# Designing a minibinder against a tetratricopeptide repeat protein

The target is a tetratricopeptide repeat protein from Gammaproteobacteria, possibly one domain of a larger chain. Its site is almost entirely helical and mixes methionines and aromatic residues with asparagines, glutamines and arginines.

Target sequence: LALSEALGRKEGMANQYGNMGNVYRVRGELDAALKMHQHSLSLNEALGRKEGMANQYGNMGLIYQTRGELDTALDMYQQSLALSEALGRKEGMANQYGNIGNVYRVRGELDTALEMFQKSLALSEALGRKEGMANQYGNIGHIYRERGELDRAKTMWLRSLALFEEVGSAPQIKQTKALLNSLAEPIPEDD

Starting minibinder, 91 residues: MSRRRRRRADADGDFFFNGYDDEDVDEALKGLIAFLFEVSDEQGDDEEVAEEIERVREASDDFEDEGEISSEFIDFVIKVFEFVMQQLADQ

The two are predicted to dock like this:
């Protein structure tokens, strides 16, 4: 029995526990999802696979955020970010900056959230990732809307929409059009 | 109406998440099933493992035909995966 074959199987196991976690999450079974991601994390730790660890921390952050446990979600995203930084993986960094920004926005810390979204956007621009750029323009639009800066929100969401249309992301196109339409409805003070 | 929407003003559809797909449970399940078939080929002698994986193979043909994944099939695949993982850990 080759050691490399045994290690390859454990890597596959770690990947599949992650897949199971995603299945449970989509089904709304958040406790089961978290358990699967935790098992995947433990296997990746034992294997020294830092990229896998970063993925599972990010996945766990999403689950905790969905459960409303914002401090725990932030901790998970920050651990994922630190691993992505150590690995030099700018795509992972961009992802976690965006997710951290979402937590800060929900907490009402809009200046900090904007800073995080701008870092994520800059990385996505440097990587040429149009979907990532569109995500952050969408998120920045939410910041401006919450500040009552509706013209700026509209500008950001129009940029986001253009990028989603360019890459063909049908769900996000629908989502962004709904956001733009919401600005045409009664907004008492700025139009 | 969702409680998420009411507790977080504009929360419904308001997040642009990064690095997470609300993607296709089908793709995750296909990966899981493919992994089980790979284990079956390597474990050859374990009749219990082989039988359970064959049951997954037979059931998976039905989900491709309908394009909709039943909760029962998902539960079944997960149970087989956990059984197989426990058998591998005992080695």
């Amino acid at each position: 029995l080759a050691l490399s074959e045994a290690l390859g199987r454990k890597e596959g196991m770690a990947n599949q526990y992650g897949n199971m976690g995603n299945v449970y999450r989509v089904r709304g079974e958040l406790d089961a999802a978290l358990k699967m991601h935790q098992h995947s994390l433990s296997l990746n730790e034992a294997l020294g696979r830092k990229e896998g660890m970063a993925n599972q921390y990010g996945n766990m952050g999403l689950i905790y955020q969905t459960r409303g446990e914002l401090d725990t979600a932030l901790d998970m995203y920050q651990q994922s970010l630190a691993l992505s930084e150590a690995l030099g993986r700018k795509e992972g960094m961009a992802n976690q900056y965006g997710n951290i920004g979402n937590v800060y926005r929900v907490r009402g810390e809009l200046d900090t959230a904007l800073e995080m979204f701008q870092k994520s956007l800059a990385l996505s621009e440097a990587l040429g990732r149009k979907e990532g750029m569109a995500n952050q323009y969408g998120n920045i639009g939410h910041i401006y809307r919450e500040r009552g800066e509706l013209d700026r929100a509209k500008t950001m969401w129009l940029r986001s929409l253009a990028l989603f249309e360019e890459v063909g992301s049908a769900p996000q196109i629908k989502q962004t059009k709904a956001l733009l339409n919401s600005l045409a409805e009664p907004i008492p003070e700025d139009d | 109406m969702s409680r998420r929407r009411r507790r977080r003003a504009d929360a419904d559809g308001d997040f642009f998440f990064n690095g997470y797909d609300d993607e296709d449970v089908d793709e995750a399940l296909k990966g899981l099933i493919a992994f089980l078939f790979e284990v079956s080929d390597e474990q050859g002698d374990d009749e219990e493992v082989a039988e359970e994986i064959e049951r997954v193979r037979e059931a998976s043909d039905d989900f491709e035909d309908e394009g909709e994944i039943s909760s029962e099939f998902i539960d079944f695949v997960i149970k087989v995966f956990e059984f197989v993982m426990q058998q591998l850990a005992d080695q």

All structures and changes in binding described here come from computation, not from measurement. Each variant makes replacements in the reference, the best binder so far, and is compared with it.

## 1. Y20G+L29P+F81H

Problem: What does Y20G+L29P+F81H do to the starting binder's long loop, helix 1 and helix 3, respectively?

Solution: Predicted affinity falls. Binder Y20 packs against target G58, N59 and L62 and hydrogen-bonds to Q96, which glycine cannot do. Binder H81 lacks the phenylalanine's contact with target Y17, and proline may strain helix 1. The pose shifts, breaking backbone hydrogen bonds to target H142 and Q175. Any of the replacements could be responsible.

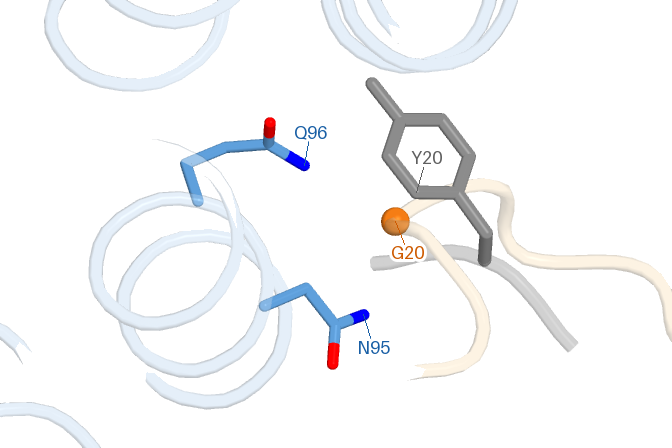
Y20G near target N95 and Q96, with the old binder laid onto the new pose, the old side chain gray, the new residue orange and the target blue. Each close-up shows one of several predicted models, with close polar atoms joined by dashes; the text goes by what most predictions agree on, which may be fewer bonds.

## 2. F17V+N18D+F81L

Problem: How does the binder respond to F17V+N18D+F81L?

Solution: Predicted affinity is about the same. In the loop, V17 gives up the ring's packing on target L62 and Q65, while D18 trades a hydrogen bond to target N99 for one to N135. Binder L81 reaches only target M20. These losses seem affordable, or else are offset.

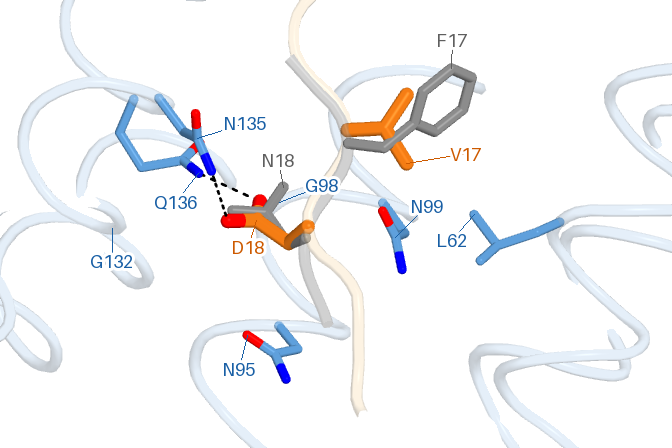
N18D and F17V among target L62, N95, N99, N135 and Q136.

## 3. G31S+E82Q+M85D

Problem: What follows from G31S+E82Q+M85D, in helices 1 and 3?

Solution: This variant scores above the reference and takes its place. In a shifted pose, binder S31 hydrogen-bonds to target Q16 and N19, which glycine lacks the side chain to do. Binder D85 keeps the methionine's packing on target M13 and Y17 and adds a hydrogen bond to Y17. Binder Q82 loses the glutamate's contact with target M20. The new polar pairings plausibly help, though none is tested alone.

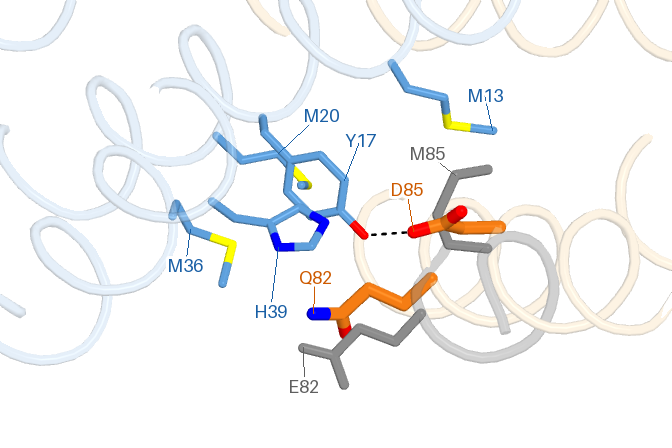
M85D and E82Q beside target M13, Y17, M20 and M36.

## 4. R7K+F35L+Q43R

Problem: How does R7K+F35L+Q43R compare with the new reference?

Solution: Its predicted affinity is lower. Binder F35, in helix 1, covers target G12, M13 and Q16, whereas leucine reaches only Q16. The pose moves and binder S31 loses its hydrogen bonds. Loop positions 7 and 43 have little or no target contact, so the missing ring is the likeliest cause.

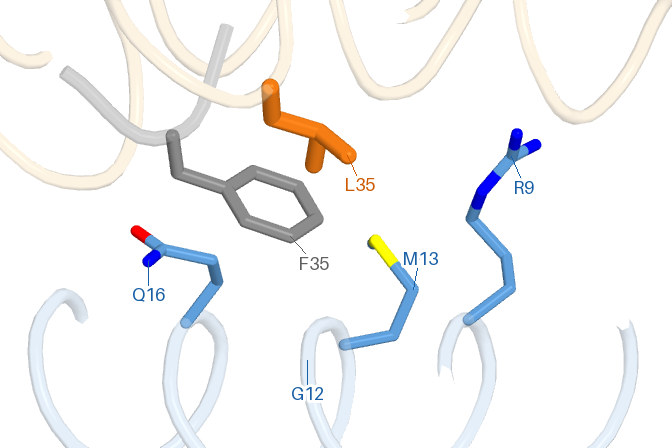
F35L facing target R9, G12, M13 and Q16.

## 5. E23V

Problem: What happens with E23V, in the loop just before helix 1?

Solution: Predicted affinity rises, and this variant becomes the reference. The glutamate has no steady partner, but valine packs against the target's N22, V23 and V26, a largely nonpolar patch that should suit it better than a charge. The pose also adjusts: binder Y20 hydrogen-bonds to target R25 and binder V39 meets target R9, while binder S31 lets go of target N19.

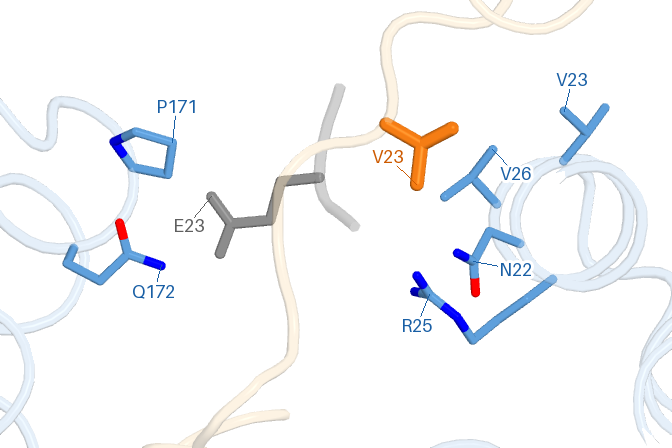
E23V with the target's N22, V23, R25 and V26.

## 6. F15D

Problem: What is the effect of the loop replacement F15D?

Solution: The variant scores level with the reference. Aspartate gives up packing on target N102 and V106 and a backbone hydrogen bond to Q175. The pose shifts, and the backbone of binder F17 bonds to target N139 instead of N135. Such rearrangement may make up for the ring.

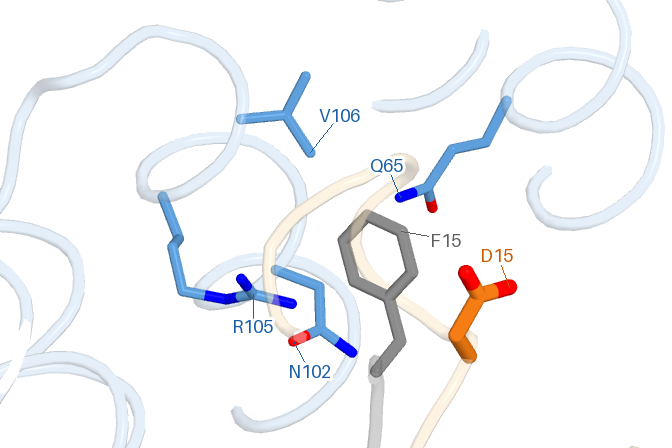
F15D near target Q65, N102, R105 and V106.

## 7. D10R

Problem: What comes of reversing a loop charge with D10R?

Solution: Predicted affinity hardly moves. Neither side chain has a lasting contact with the target, which probably explains why the charge matters so little.

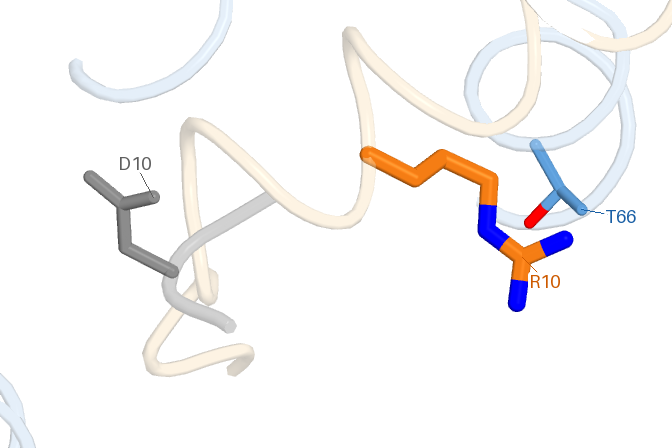
D10R near target T66, with the old binder laid onto the new pose.

## 8. R6V+Y20D+F81L

Problem: Where does R6V+Y20D+F81L leave the binder?

Solution: It scores about even with the reference. Binder D20 swaps the tyrosine's hydrogen bond to target R25 for a salt bridge and still touches L62. Binder L81 retains the phenylalanine's partners, target M13, Q16 and Y17, and position 6 stays out of contact. The new side chains appear to do much the same jobs as the old.

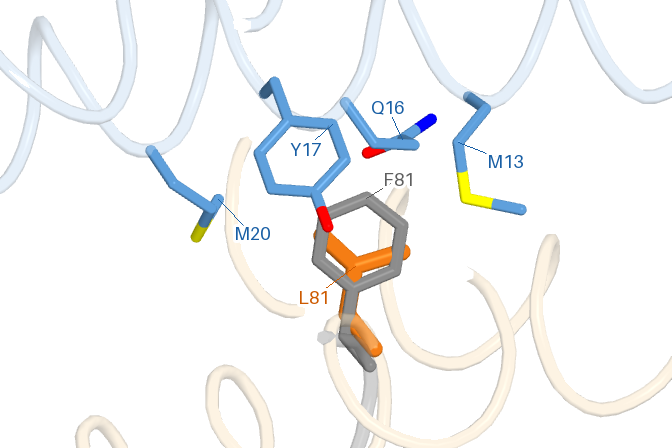
F81L against target M13, Q16, Y17 and M20.

## 9. F17Y+N18I+F35S

Problem: What does F17Y+N18I+F35S do across the loop and helix 1?

Solution: Predicted affinity falls. Binder S35 hydrogen-bonds to target Q16 but leaves G12 and M13 uncovered. Binder I18 cannot make the asparagine's hydrogen bond to target Q136, and the ring at binder position 17 moves from target L62 to Q65 and N102. The loss at 35 echoes variant 4, but the loop may share the cost.

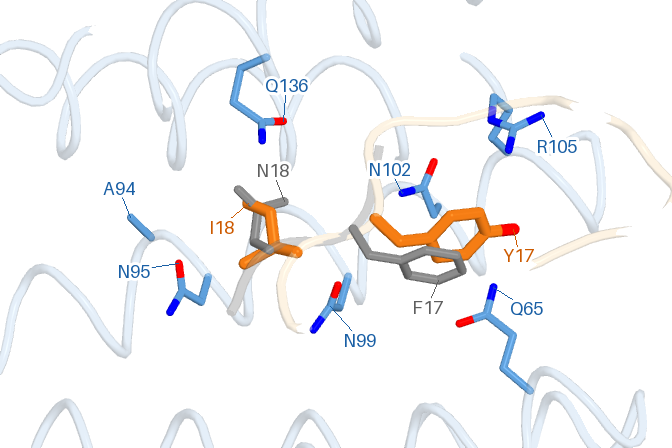
N18I and F17Y among target Q65, N95, N99, N102 and Q136.

## 10. F35N

Problem: How does F35N fare on its own?

Solution: It scores below the reference. Asparagine touches only target Q16, and binder V39 comes away from target R9. A new salt bridge between binder R7 and target E146 does not rescue it. This lone replacement suggests that a broad nonpolar ring suits target G12 and M13, the glycine leaving it room to lie close.

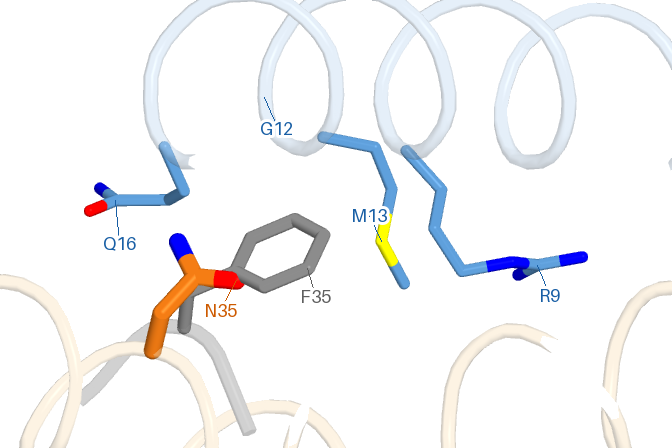
F35N opposite target R9, G12, M13 and Q16.

## 11. R6Y+F15L+V39P

Problem: What is the result of R6Y+F15L+V39P?

Solution: Predicted affinity is lower. Binder Y6 finds no partner, and L15 only grazes the target. Proline in helix 1 loses the valine's packing on target R9, and binder E42 loses its salt bridge to that arginine as the pose shifts. Since position 15 tolerates aspartate, the proline is the stronger suspect.

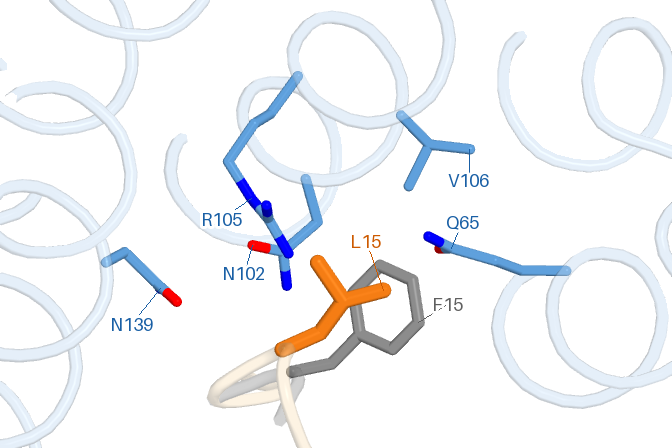
F15L near target N102, R105 and V106.

## 12. F17I+S31F+L88A

Problem: What happens when F17I+S31F+L88A alters the loop and helices 1 and 3?

Solution: Predicted affinity falls steeply. Binder I17 preserves the old contacts with target L62 and N135. Binder F31, however, forfeits the serine's hydrogen bond to target Q16 without packing well, and A88 is too short to reach target R9 and M13 as leucine does. The helical replacements probably account for the drop, in unknown shares.

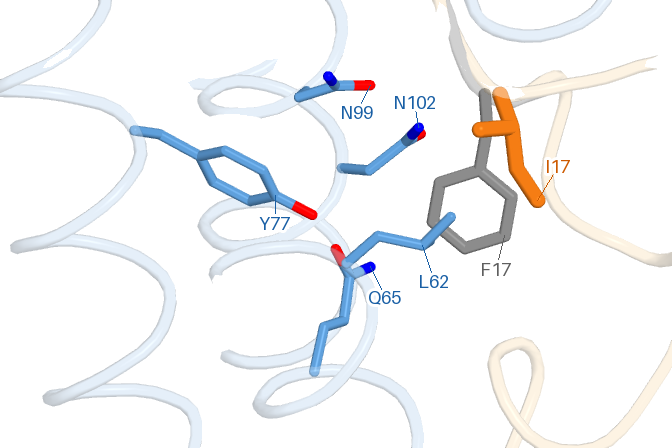
F17I beside target L62, Q65, N99 and N102.

## 13. D14E+F17W+N18E

Problem: How does the loop take D14E+F17W+N18E?

Solution: Predicted affinity is essentially unchanged. Binder E14 keeps the backbone hydrogen bond to target H142 and adds one to R105. Binder W17 leaves target L62 for Q65, N99 and N102, while E18 keeps hydrogen bonds to target N99 and Q136 and also reaches N135. The larger side chains fit, but their added contacts bring no net gain.

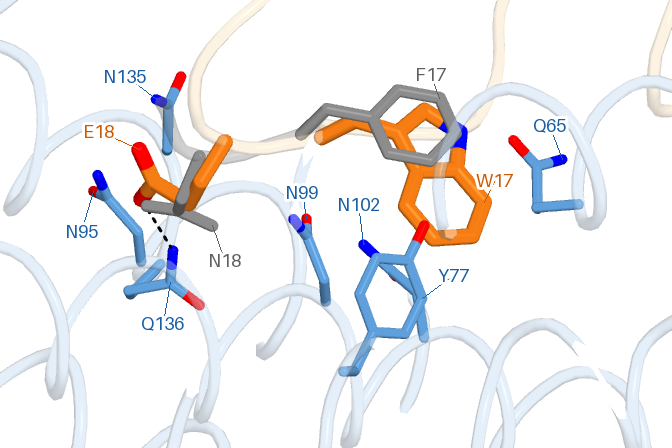
N18E and F17W among target Q65, N99, N102, N135 and Q136.

## 14. F15W+S71D+F81W

Problem: What does F15W+S71D+F81W change in the loop and helix 3?

Solution: The variant scores below the reference. Binder D71 gains a salt bridge to target R27 and W81 extends to target M20, while W15 moves from target N102 and V106 to N139 and H142. The pose shifts, parting binder V23 from target V23 and breaking binder Y20's hydrogen bond to target R25. The bulkier rings may displace more than they add.

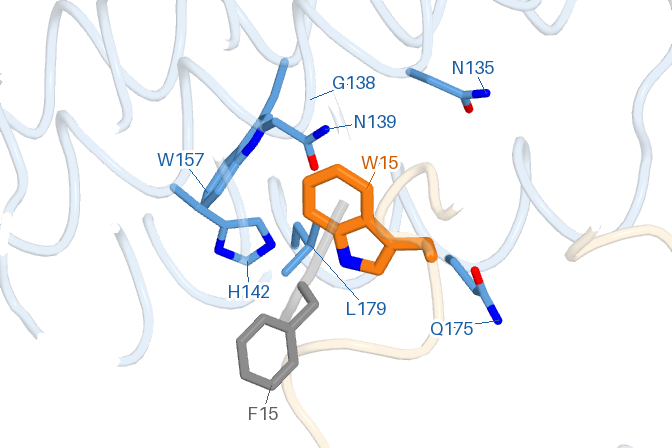
F15W near target N139, H142 and Q175, with the old binder laid onto the new pose.

## 15. I78K

Problem: What does I78K do in helix 3?

Solution: Predicted affinity is much lower. Isoleucine packs on target M20 and Y24, whereas lysine leaves M20 and lies along Y24 and M36. It probably sacrifices a close hydrophobic fit and puts a charge where no acidic partner balances it.

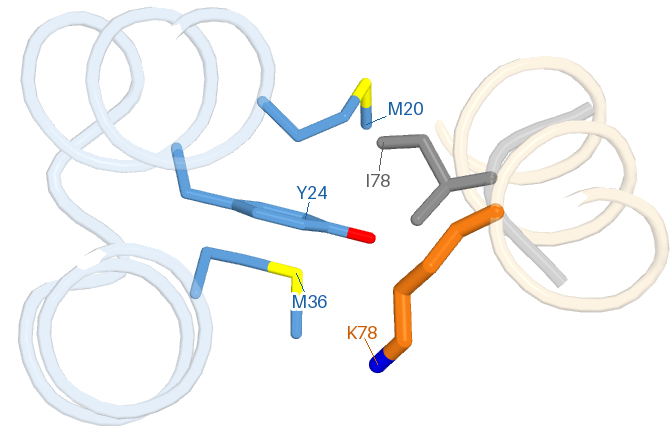
I78K among target M20, Y24 and M36.

## 16. V39G+F81L+L88M

Problem: How does V39G+F81L+L88M compare?

Solution: Predicted affinity falls. Binder L81 and M88 keep their predecessors' partners, and M88 adds target K10. Binder G39 only brushes target R9, and binder E42 again loses its salt bridge to that residue. As with proline in variant 11, removing the valine may loosen this part of helix 1, though neither variant isolates the effect.

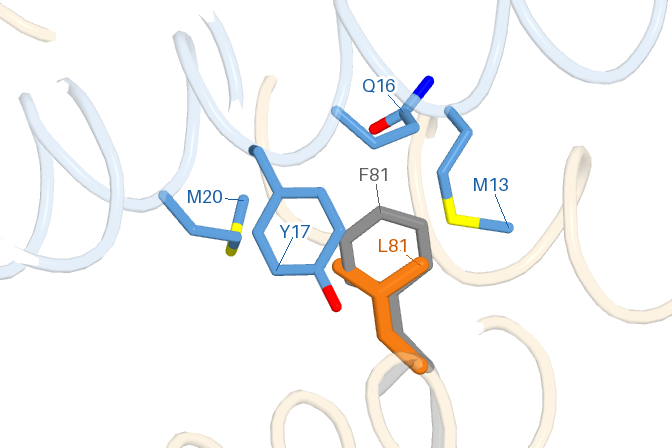
F81L alongside target M13, Q16, Y17 and M20.

## 17. L32K

Problem: What is the outcome of L32K in helix 1?

Solution: It scores far below the reference. Both side chains pack on target Q16 and M20, so the contacts alone do not explain this. A likely reason is the cost of stripping water from a charged group beside the methionine.

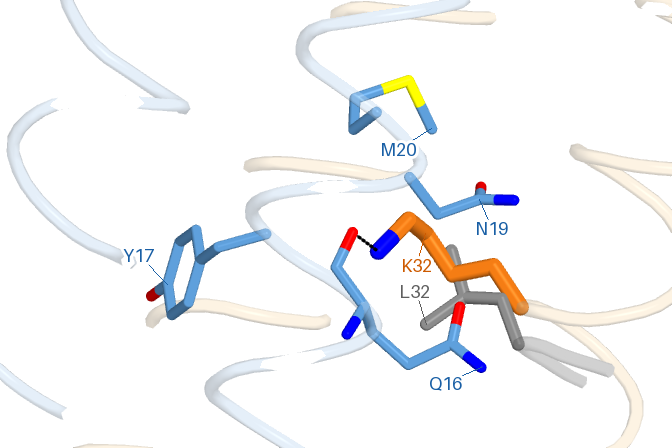
L32K next to target Q16, Y17, N19 and M20.

## What this target wants from a binder

The best design carries G31S+E82Q+M85D from variant 3 and E23V from variant 5, and its predicted affinity is far higher than that of the starting binder.

Final sequence: MSRRRRRRADADGDFFFNGYDDVDVDEALKSLIAFLFEVSDEQGDDEEVAEEIERVREASDDFEDEGEISSEFIDFVIKVFQFVDQQLADQ

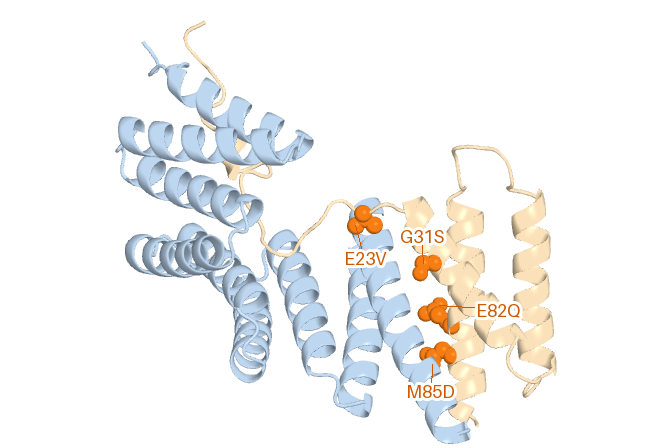
The whole final complex, with the target pale blue, the binder pale orange and side chains that differ from the start as orange spheres.

The predictions favor hydrophobic side chains on helices 1 and 3: binder L32 and I78 against target M20, and the F35 ring over target G12, M13 and Q16. Binder V23 suits the patch at target V23 and V26. With less certainty, they favor keeping binder V39, E42 and L88 around target R9, and phenylalanine or leucine at 81.

Short polar side chains appear to complement this packing. In the final model, binder S31 hydrogen-bonds to target Q16, and binder D85 pairs with target Y17 and K10.

In the loop, binder F16 nestles among target H142, F164 and L179, but is never varied. Loop positions 10, 14, 15, 17, 18 and 20 each accept some replacement, with 18 and 20 staying polar in the tolerated variants.

The predictions argue most clearly against lysine at 32 or 78 and against losing the ring at 35. Proline or glycine in helix 1, a bulky residue at 31 and alanine at 88 also look risky, although each is seen only in combination.